# Nanobody mutations at a helical site on ENPP4

The target is human ENPP4 (UniProt Q9Y6X5), a member of the ectonucleotide pyrophosphatase/phosphodiesterase family. The site is a patch of helices bearing charged, polar and hydrophobic side chains, and the binder is a nanobody (VHH). All structures and outcomes here are computed from predicted interfaces, not measured.

Target sequence: LPPKLLLVSFDGFRADYLKNYEFPHLQNFIKEGVLVEHVKNVFITKTFPNHYSIVTGLYEESHGIVANSMYDAVTKKHFSDSNDKDPFWWNEAVPIWVTNQLQENRSSAAAMWPGTDVPIHDTISSYFMNYNSSVSFEERLNNITMWLNNSNPPVTFATLYWEEPDASGHKYGPEDKENMSRVLKKIDDLIGDLVQRLKMLGLWENLNVIITSDHGMTQCSQDRLINLDSCIDHSYYTLIDLSPVAAILPKINRTEVYNKLKNCSPHMNVYLKEDIPNRFYYQHNDRIQPIILVADEGWTIVLNESSQKLGDHGYDNSLPSMHPFLAAHGPAFHKGYKHSTINIVDIYPMMCHILGLKPHPNNGTFGHTKCLLVDQWCI

Starting nanobody: EVQLVESGGGVVQPGRSLRLSCAASGFTVSSNWMGWVRQAPGKGLEWIGDIYSGGSRFYNPSLKSLVTISRDDSTNTLYLQMNSLRAEDTAIYYCATGKDYYSYAFDIWGKGTLVTVSS

Modelled complex:
Amino acid sequence: LPPKLLLVSFDGFRADYLKNYEFPHLQNFIKEGVLVEHVKNVFITKTFPNHYSIVTGLYEESHGIVANSMYDAVTKKHFSDSNDKDPFWWNEAVPIWVTNQLQENRSSAAAMWPGTDVPIHDTISSYFMNYNSSVSFEERLNNITMWLNNSNPPVTFATLYWEEPDASGHKYGPEDKENMSRVLKKIDDLIGDLVQRLKMLGLWENLNVIITSDHGMTQCSQDRLINLDSCIDHSYYTLIDLSPVAAILPKINRTEVYNKLKNCSPHMNVYLKEDIPNRFYYQHNDRIQPIILVADEGWTIVLNESSQKLGDHGYDNSLPSMHPFLAAHGPAFHKGYKHSTINIVDIYPMMCHILGLKPHPNNGTFGHTKCLLVDQWCI
Amino acid sequence: EVQLVESGGGVVQPGRSLRLSCAASGFTVSSNWMGWVRQAPGKGLEWIGDIYSGGSRFYNPSLKSLVTISRDDSTNTLYLQMNSLRAEDTAIYYCATGKDYYSYAFDIWGKGTLVTVSS
Repeated sequence: LPPKLLLVSFDGFRADYLKNYEFPHLQNFIKEGVLVEHVKNVFITKTFPNHYSIVTGLYEESHGIVANSMYDAVTKKHFSDSNDKDPFWWNEAVPIWVTNQLQENRSSAAAMWPGTDVPIHDTISSYFMNYNSSVSFEERLNNITMWLNNSNPPVTFATLYWEEPDASGHKYGPEDKENMSRVLKKIDDLIGDLVQRLKMLGLWENLNVIITSDHGMTQCSQDRLINLDSCIDHSYYTLIDLSPVAAILPKINRTEVYNKLKNCSPHMNVYLKEDIPNRFYYQHNDRIQPIILVADEGWTIVLNESSQKLGDHGYDNSLPSMHPFLAAHGPAFHKGYKHSTINIVDIYPMMCHILGLKPHPNNGTFGHTKCLLVDQWCI
Repeated sequence: EVQLVESGGGVVQPGRSLRLSCAASGFTVSSNWMGWVRQAPGKGLEWIGDIYSGGSRFYNPSLKSLVTISRDDSTNTLYLQMNSLRAEDTAIYYCATGKDYYSYAFDIWGKGTLVTVSS
């Protein structure tokens, strides 16, 4: 039988939630599989870029999804979470579901993973859901398991995406123990349902399952605002994205805009594109704007004096609060093994290995994940 | 001791609705998956649907538009709502669960409740 893989993301699941809250179902999943305690994600630590990095193994500058809000100056196209369907944005890379779909006698399926309802290189998974945040987890689970169980050619790669705990992390902040405990308990219950459904359908023994996330979450406060309007007039620039990484397209001389911004706040770094730190791998794409502003952890860039967010992400990817985890179970994985850290781009070549796919050129290192796999020597 | 007791069966006219109850004791209805199964006269067992501990529900595709499974943790009760009943829905209706969370077989059954759909 061909190897099968289900990749699951719970958006905004910060790595240290595992230590700070109770997860009986997830802990049982981990006990019989593997855990990577920290996944170092890509900068900027936002949803669309990191989900695409998982499935392409590429840094954002290479795969072209450089933020949740983007502008392309040549085509004059705009990208946002409500305007994300143009293949133009996605075609700078080949995600694993496309590579898998194109294999003889295989297909791919997707339940809401970012980009899976877009034809990329004229290819879309044989089974997919159009994105709709109102669709329940149980409906997403029912569709993905039905497709894994009853498809010809067989579905060998499937994705499943859920918006929590990200949505609640923004609403309450990660420091709200009462609300986050309730939210995380519900997520653990859903993980339990996932595992139980796979067992009931007879899929569990021969399916590899990865449960991961795109980023974490940090606490915000009305006491930590950076008021951009107090530093620069709106007429001098076009705002492409605001917080915590602002993307600034100057309308006047770039140096003049930079000079107005550079001393705006001691809690914000202002970079000309060529001066963005090399460790971010966030420079070599036309979708990255000429000036970016990077707020310190927990600070919010605003145009007025208020913000409704109590938690946010997008900050420097060296921050532990921005890191998710990875857990996995299945025939390809060891049982009861814990690993401290991998890079999020390392997930792609590992998945290609499990599926017997030739990876496209990427930024991942297979050696970083080989200790998770039963068919590899871990030295 | 784990027990499941169904109720709410009886004679009902075609086209009407009926709600069956399954009172559980010896465990919490949300601590395990639970399901409904029926057996029409002279027929084999037919799976209706399940509800999992996390609340996810799964149904027999042929019955999906006609039934709804729910539970109430405060009364420790599982429900089956059936709509637009037809003569072929005449059956003994059982609730069932596994012996523990990791079981995927119906190990523990109620006594059943008879539903007769007749004009």

Numbering is sequential along each chain, with no antibody scheme. At the start, the binder's CDR2 hydrogen-bonds to target Asp193 through residues 54 to 56, while its Tyr52 and Phe58 lie against target Arg197. Binder Trp33 in CDR1 and Tyr104 in CDR3 both meet target Met200. Each mutant is compared with the reference, the best design up to that point.

Mutant 1. W33L ranks about the same, so the starting design remains the reference. Binder Trp33 covers target Gln196 and Met200, whereas the smaller leucine reaches only Met200. Binder Ser53 picks up hydrogen bonds to Gln196, and binder Arg57 loses its salt bridge to target Glu138. The gains and losses may simply offset each other.

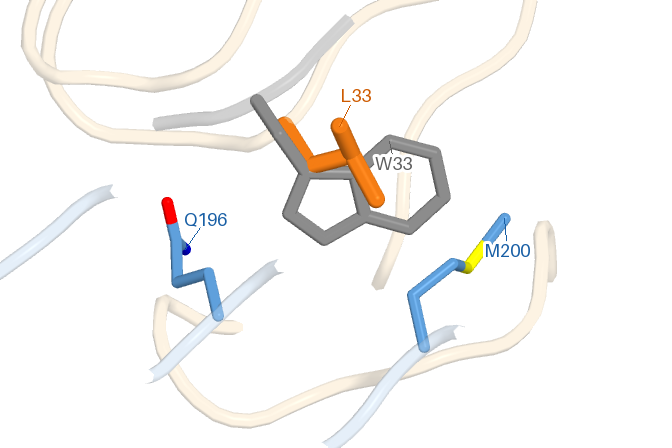
W33L beside target Gln196 and Met200, with the old side chain in gray, the new one in orange and target residues in blue. Each close-up shows one of several predicted models, with close polar atoms joined by dashes; some don't hold up in repeat predictions, and the text doesn't count them.

Mutant 2. Y104R ranks slightly better and becomes the reference. The CDR3 tyrosine rests against target Lys199 and Met200, and arginine keeps only the methionine contact. An aromatic ring seems unnecessary here, although the contacts do not explain the small gain.

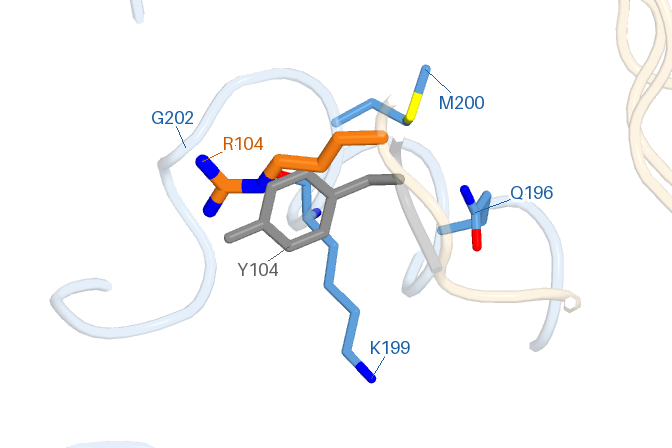
Y104R with target Gln196, Lys199, Met200 and Gly202.

Mutant 3. G35S/T97R/R104I is predicted to destabilize the complex greatly and is dropped. In the reference, binder Gly35 in CDR1 and Thr97 in CDR3 make no lasting target contact, while Arg104 touches target Met200. The mutant cannot be placed reliably on the target, so the loss cannot be traced to any one mutation.

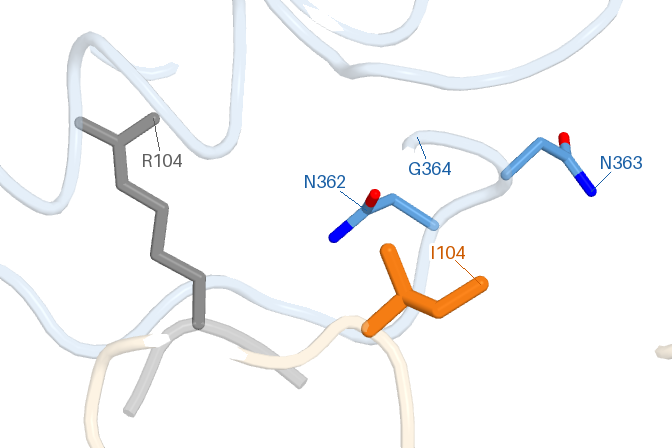
R104I with target Asn362, Asn363 and Gly364, the reference overlaid on the mutant's pose.

Mutant 4. With Y102E, computed binding goes up slightly, and the mutation joins Y104R in the reference. The CDR3 tyrosine gives up a hydrogen bond to target Asn28 and contact with target Lys199, and the glutamate sits near the like charge of target Glu205. Neither change looks helpful. A new hydrogen bond from binder Arg104 to the backbone of target Met200 may partly compensate.

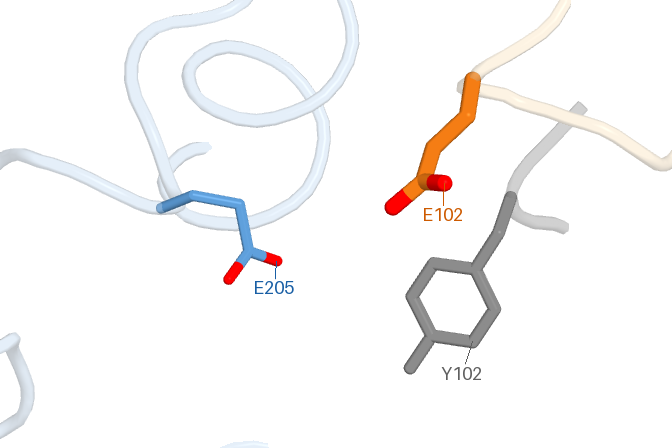
Y102E with target Glu205, the reference overlaid on the mutant's pose.

Mutant 5. E102Y/R104L/A105Y ranks far worse, and the reference stands. These CDR3 mutations remove the glutamate near target Glu205 and the arginine bonded to target Met200, and add a ring where binder Ala105 has no stable contact. That bulk might disturb the loop, but the predicted placement is too uncertain to show it.

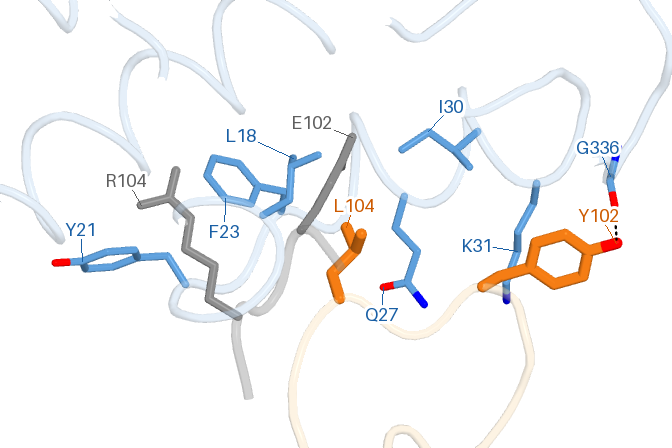
E102Y/R104L in an overlay of the two binders, with target Tyr21, Phe23, Gln27 and Lys31.

Mutant 6. D100T/E102Y/R104L is predicted to bind much more weakly and is set aside. It repeats two mutations from mutant 5 and again yields no dependable binding geometry. Binder Asp100 has no persistent contact with the target, so any role it plays is probably indirect, perhaps in shaping CDR3.

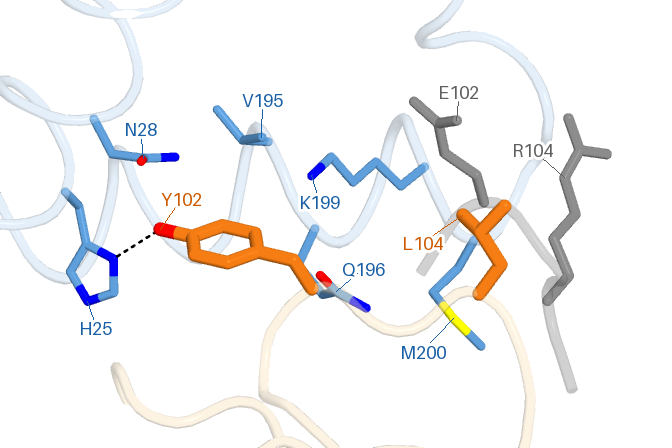
E102Y/R104L in an overlay of the two binders, with target His25, Asn28, Gln196 and Met200.

Mutant 7. G98P/E102Y/R104L is predicted to stabilize the complex and becomes the reference. Binder Tyr102 replaces a potentially repulsive charge, hydrogen-bonds to target His25 and lies along target Val195, Gln196 and Lys199. Binder Leu104 loses the arginine's hydrogen bond but covers target Lys199 and Met200. Binder Pro98 makes no stable contact, yet the same two companion mutations fare badly in mutants 5 and 6. Proline may favor a suitable loop shape, or the third mutation in each of those mutants may be harmful.

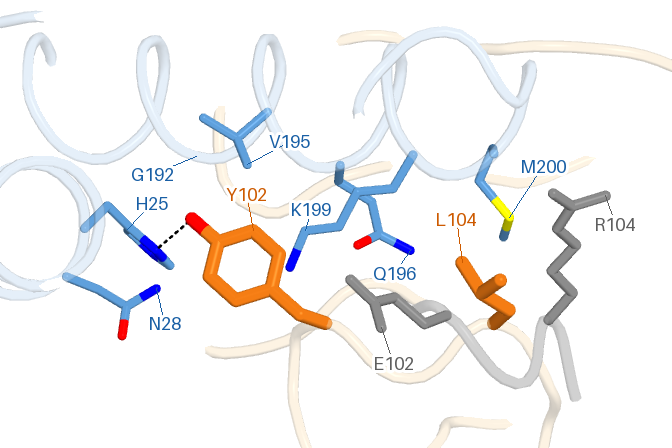
E102Y/R104L in an overlay of the two binders, with target His25, Val195, Gln196, Lys199 and Met200.

Mutant 8. With S56E/Y101A/S103H, the modelled interaction gets much weaker, and nothing is kept. In the reference, binder Ser56 hydrogen-bonds to target Asp193, Tyr101 rests on target His25, Gly192 and Gln196, and the Ser103 backbone bonds to Gln196. The mutant has no trustworthy placement. An acid beside target Asp193 and Glu138 is a plausible liability, as is losing the tyrosine ring.

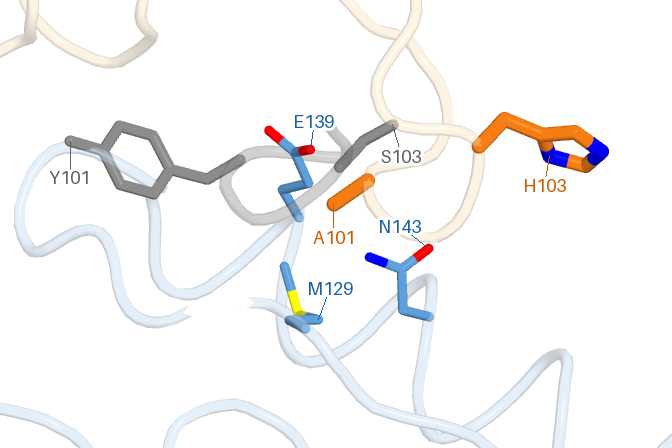
Y101A/S103H with target Met129, Glu139 and Asn143, the two binders superimposed.

Mutant 9. W33L/G55N/S56R/Y102L/S103N ranks far worse and is discarded. All five binder positions touch the target in the reference, including Gly55 and Ser56 at target Asp193 and Ser103 at target Gln196. W33L alone is neutral in mutant 1, which casts suspicion on the others, but without a reliable complex they cannot be told apart.

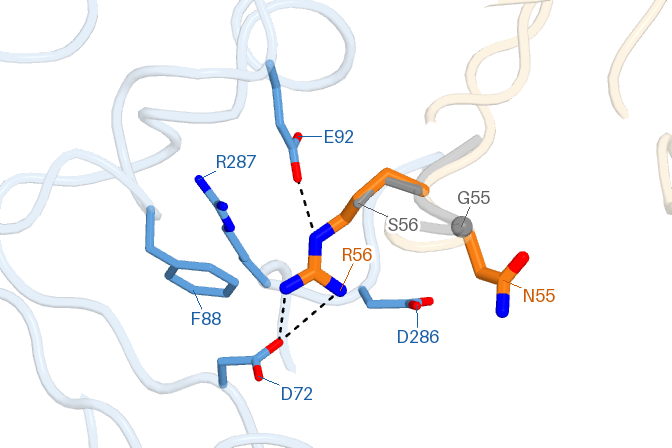
G55N/S56R with target Asp72, Phe88, Glu92, Asp286 and Arg287, the two binders superimposed.

Mutant 10. P98G/S103P sends computed binding sharply down, leaving the reference unchanged. Binder Pro103 touches target Met200, but the backbone hydrogen bond to target Gln196 is gone. Proline has no amide hydrogen and restricts the backbone, which could account for that loss. The return to a flexible glycine at binder position 98 may also contribute.

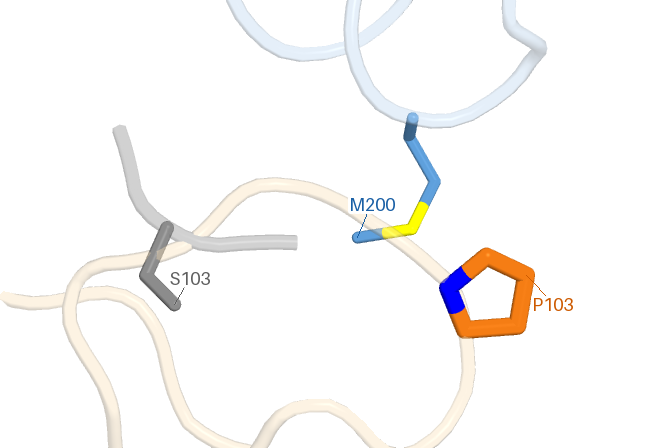
S103P with target Met200, the two binders superimposed.

Mutant 11. S53Y/T97K/P98G/Y102E/L104I is predicted to bind more tightly, and all five mutations carry forward. In CDR2, Tyr53 keeps the serine's backbone bond to target Asp193, spreads over target His25, Asp189, Gly192 and Gln196, and hydrogen-bonds to Gln196. Binder Tyr101 leaves Gly192 and Gln196 for target Asn28. Binder Glu102 trades the tyrosine's contacts for a salt bridge with target Lys199, while Ile104 covers the same residues as leucine and positions 97 and 98 make no lasting contact. The broad footprint of Tyr53 is an appealing explanation, though no mutant isolates it.

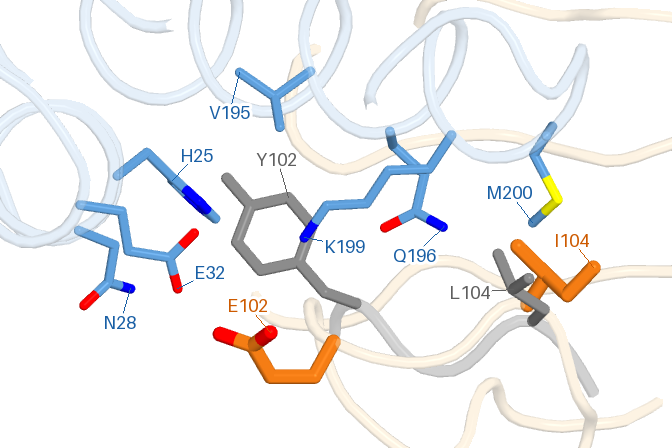
Y102E/L104I with target His25, Asn28, Gln196, Lys199 and Met200.

Mutant 12. S56H/I104W is predicted to destabilize the complex severely and is not retained. Rings replace the small binder serine at target Asp193 and the isoleucine at target Lys199 and Met200, and the nanobody's position becomes uncertain. Crowding is possible at either site, although binder position 104 accommodates tyrosine in the starting design.

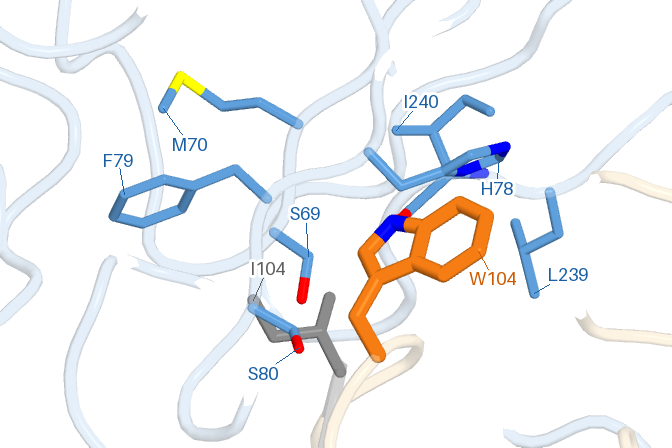
I104W with target Met70, His78, Phe79 and Leu239, the reference overlaid on the mutant's pose.

Mutant 13. S56Y/F58Q ranks far worse, so the reference holds. Binder Tyr56 reaches target Leu141, Asn142 and Arg197 and keeps the backbone bond to target Asp193, but loses the serine's side-chain bond to it. Binder Gln58 hydrogen-bonds to Arg197 while giving up the phenylalanine's contacts with Leu141 and Asn142. The new contacts apparently cannot replace a well-placed hydroxyl and a hydrophobic ring, though each mutation's share is unknown.

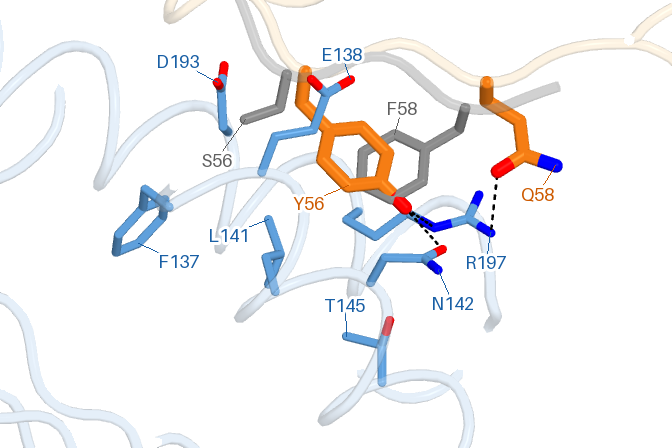
S56Y/F58Q with target Glu138, Leu141, Asn142, Asp193 and Arg197.

Mutant 14. With G35S/S103D, the modelled interaction gets far weaker, and both mutations are dropped. Binder Gly35 has no stable target contact, whereas Ser103 bonds to target Gln196 through its backbone. A charged aspartate might unsettle that part of CDR3, but there is no reliable pose against which to check this.

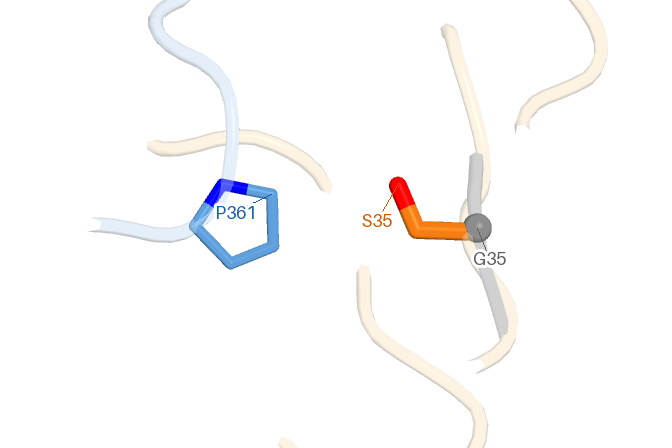
G35S with target Pro361, the reference overlaid on the mutant's pose.

Mutant 15. G35S/D50N ranks slightly better and becomes the reference. Binder Ser35 makes no lasting target contact, and position 50 in CDR2 only grazes target Met200 as either aspartate or asparagine. These contacts leave the gain unexplained. Ser35 is evidently tolerated here, which suggests that its companion mutations matter in mutants 3 and 14.

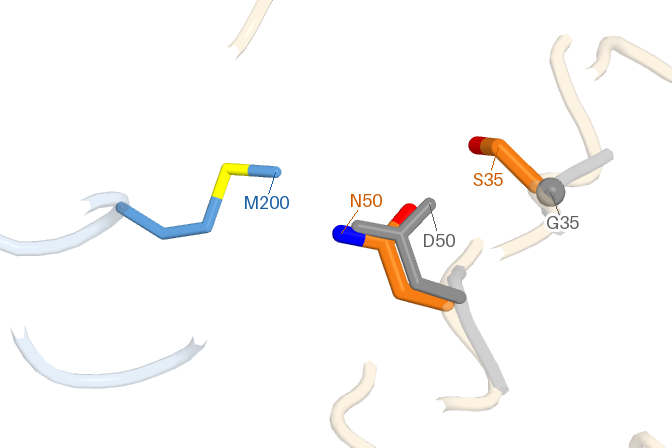
G35S/D50N with target Met200.

Mutant 16. N50D/K99E leaves computed binding essentially unchanged and is not adopted. Binder position 50 still only brushes target Met200, and position 99 in CDR3 has no persistent contact with either charge. Binder Tyr101 loses its contacts with target Asn28 and Lys199, while binder Glu102 settles against Lys199 and near target Glu32, with little apparent net effect.

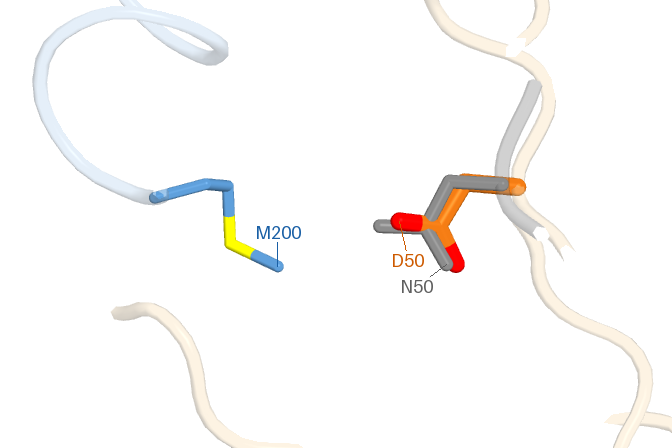
N50D with target Met200.

Mutant 17. N50D/G55R is predicted to bind more weakly, and the reference stays. Binder Gly55 makes a backbone hydrogen bond to target Asp193, whereas arginine loses it and only skims Asp193 and target Glu138, despite its complementary charge. Hydrogen bonds from binder Tyr53 and Ser103 to target Gln196 also disappear. Since N50D is part of the neutral mutant 16, G55R is the likelier cause, perhaps because the turn needs glycine's backbone freedom.

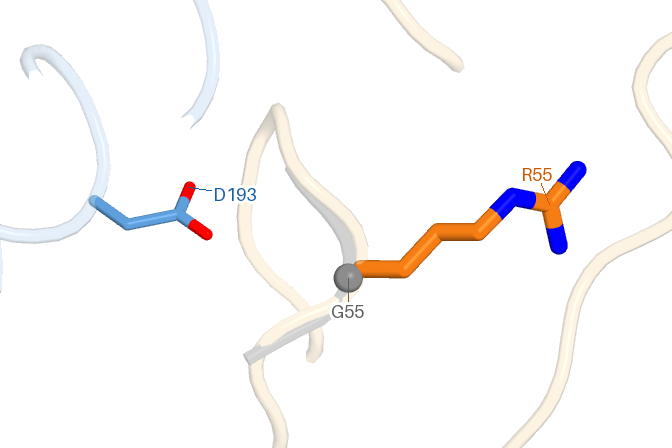
G55R with target Asp193.

Mutant 18. N50D/S103Y ranks worse and is not kept. Binder Tyr103 reaches target Lys199, Trp204 and Glu205 and hydrogen-bonds to the last, while position 50 remains marginal. However, the bonds from binder positions 53 and 103 to target Gln196 are lost, as are the contacts of binder Tyr101 and Ile104 with Lys199. The ring seems to gain its contacts at its neighbors' expense.

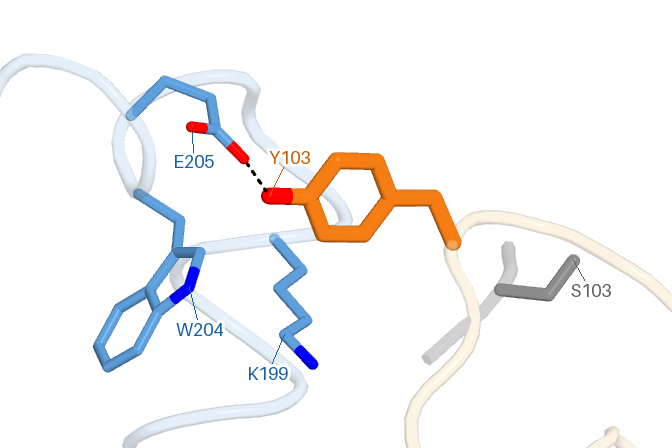
S103Y with target Lys199, Trp204 and Glu205.

The best design overall is mutant 15, which carries G35S/D50N/S53Y/T97K/Y102E/Y104I relative to the start. It ranks far better than the starting nanobody, and its interface is predicted with moderate confidence.

Final nanobody: EVQLVESGGGVVQPGRSLRLSCAASGFTVSSNWMSWVRQAPGKGLEWIGNIYYGGSRFYNPSLKSLVTISRDDSTNTLYLQMNSLRAEDTAIYYCAKGKDYESIAFDIWGKGTLVTVSS

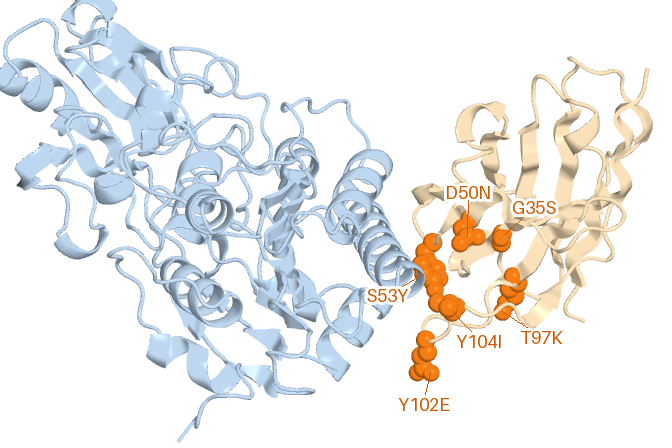
The whole final complex, with the target in pale blue, the binder in pale orange and side chains that differ from the start as orange spheres.

The predictions favor a binder whose CDR2 surrounds target Asp193 with backbone hydrogen bonds from positions 53 to 56, with glycines at 54 and 55 and a small hydroxyl side chain at 56. Aromatic residues flank this turn: binder Tyr52 and Phe58 against target Arg197, Phe58 also on target Leu141, and Tyr53 across target His25, Gly192 and Gln196. Binder Arg57 adds a salt bridge to target Glu138.

In CDR3, the favored arrangement has serine at 103, its backbone bonded to target Gln196, and an aliphatic side chain at 104 over target Lys199 and Met200, although arginine is also accepted there. Binder position 33 can cover Met200 with tryptophan or leucine. Position 102 takes tyrosine or glutamate depending on its neighbors, and the glutamate's salt bridge does not persist in the final model.

The predictions argue against larger or charged residues at binder positions 55 and 56, and against replacing Ser103 or Phe58. Every mutant with such a change ranks worse, though each also carries other mutations. Across these models, preserving the hydrogen bonds to target Asp193 and Gln196 appears to matter more than adding contacts or complementary charge.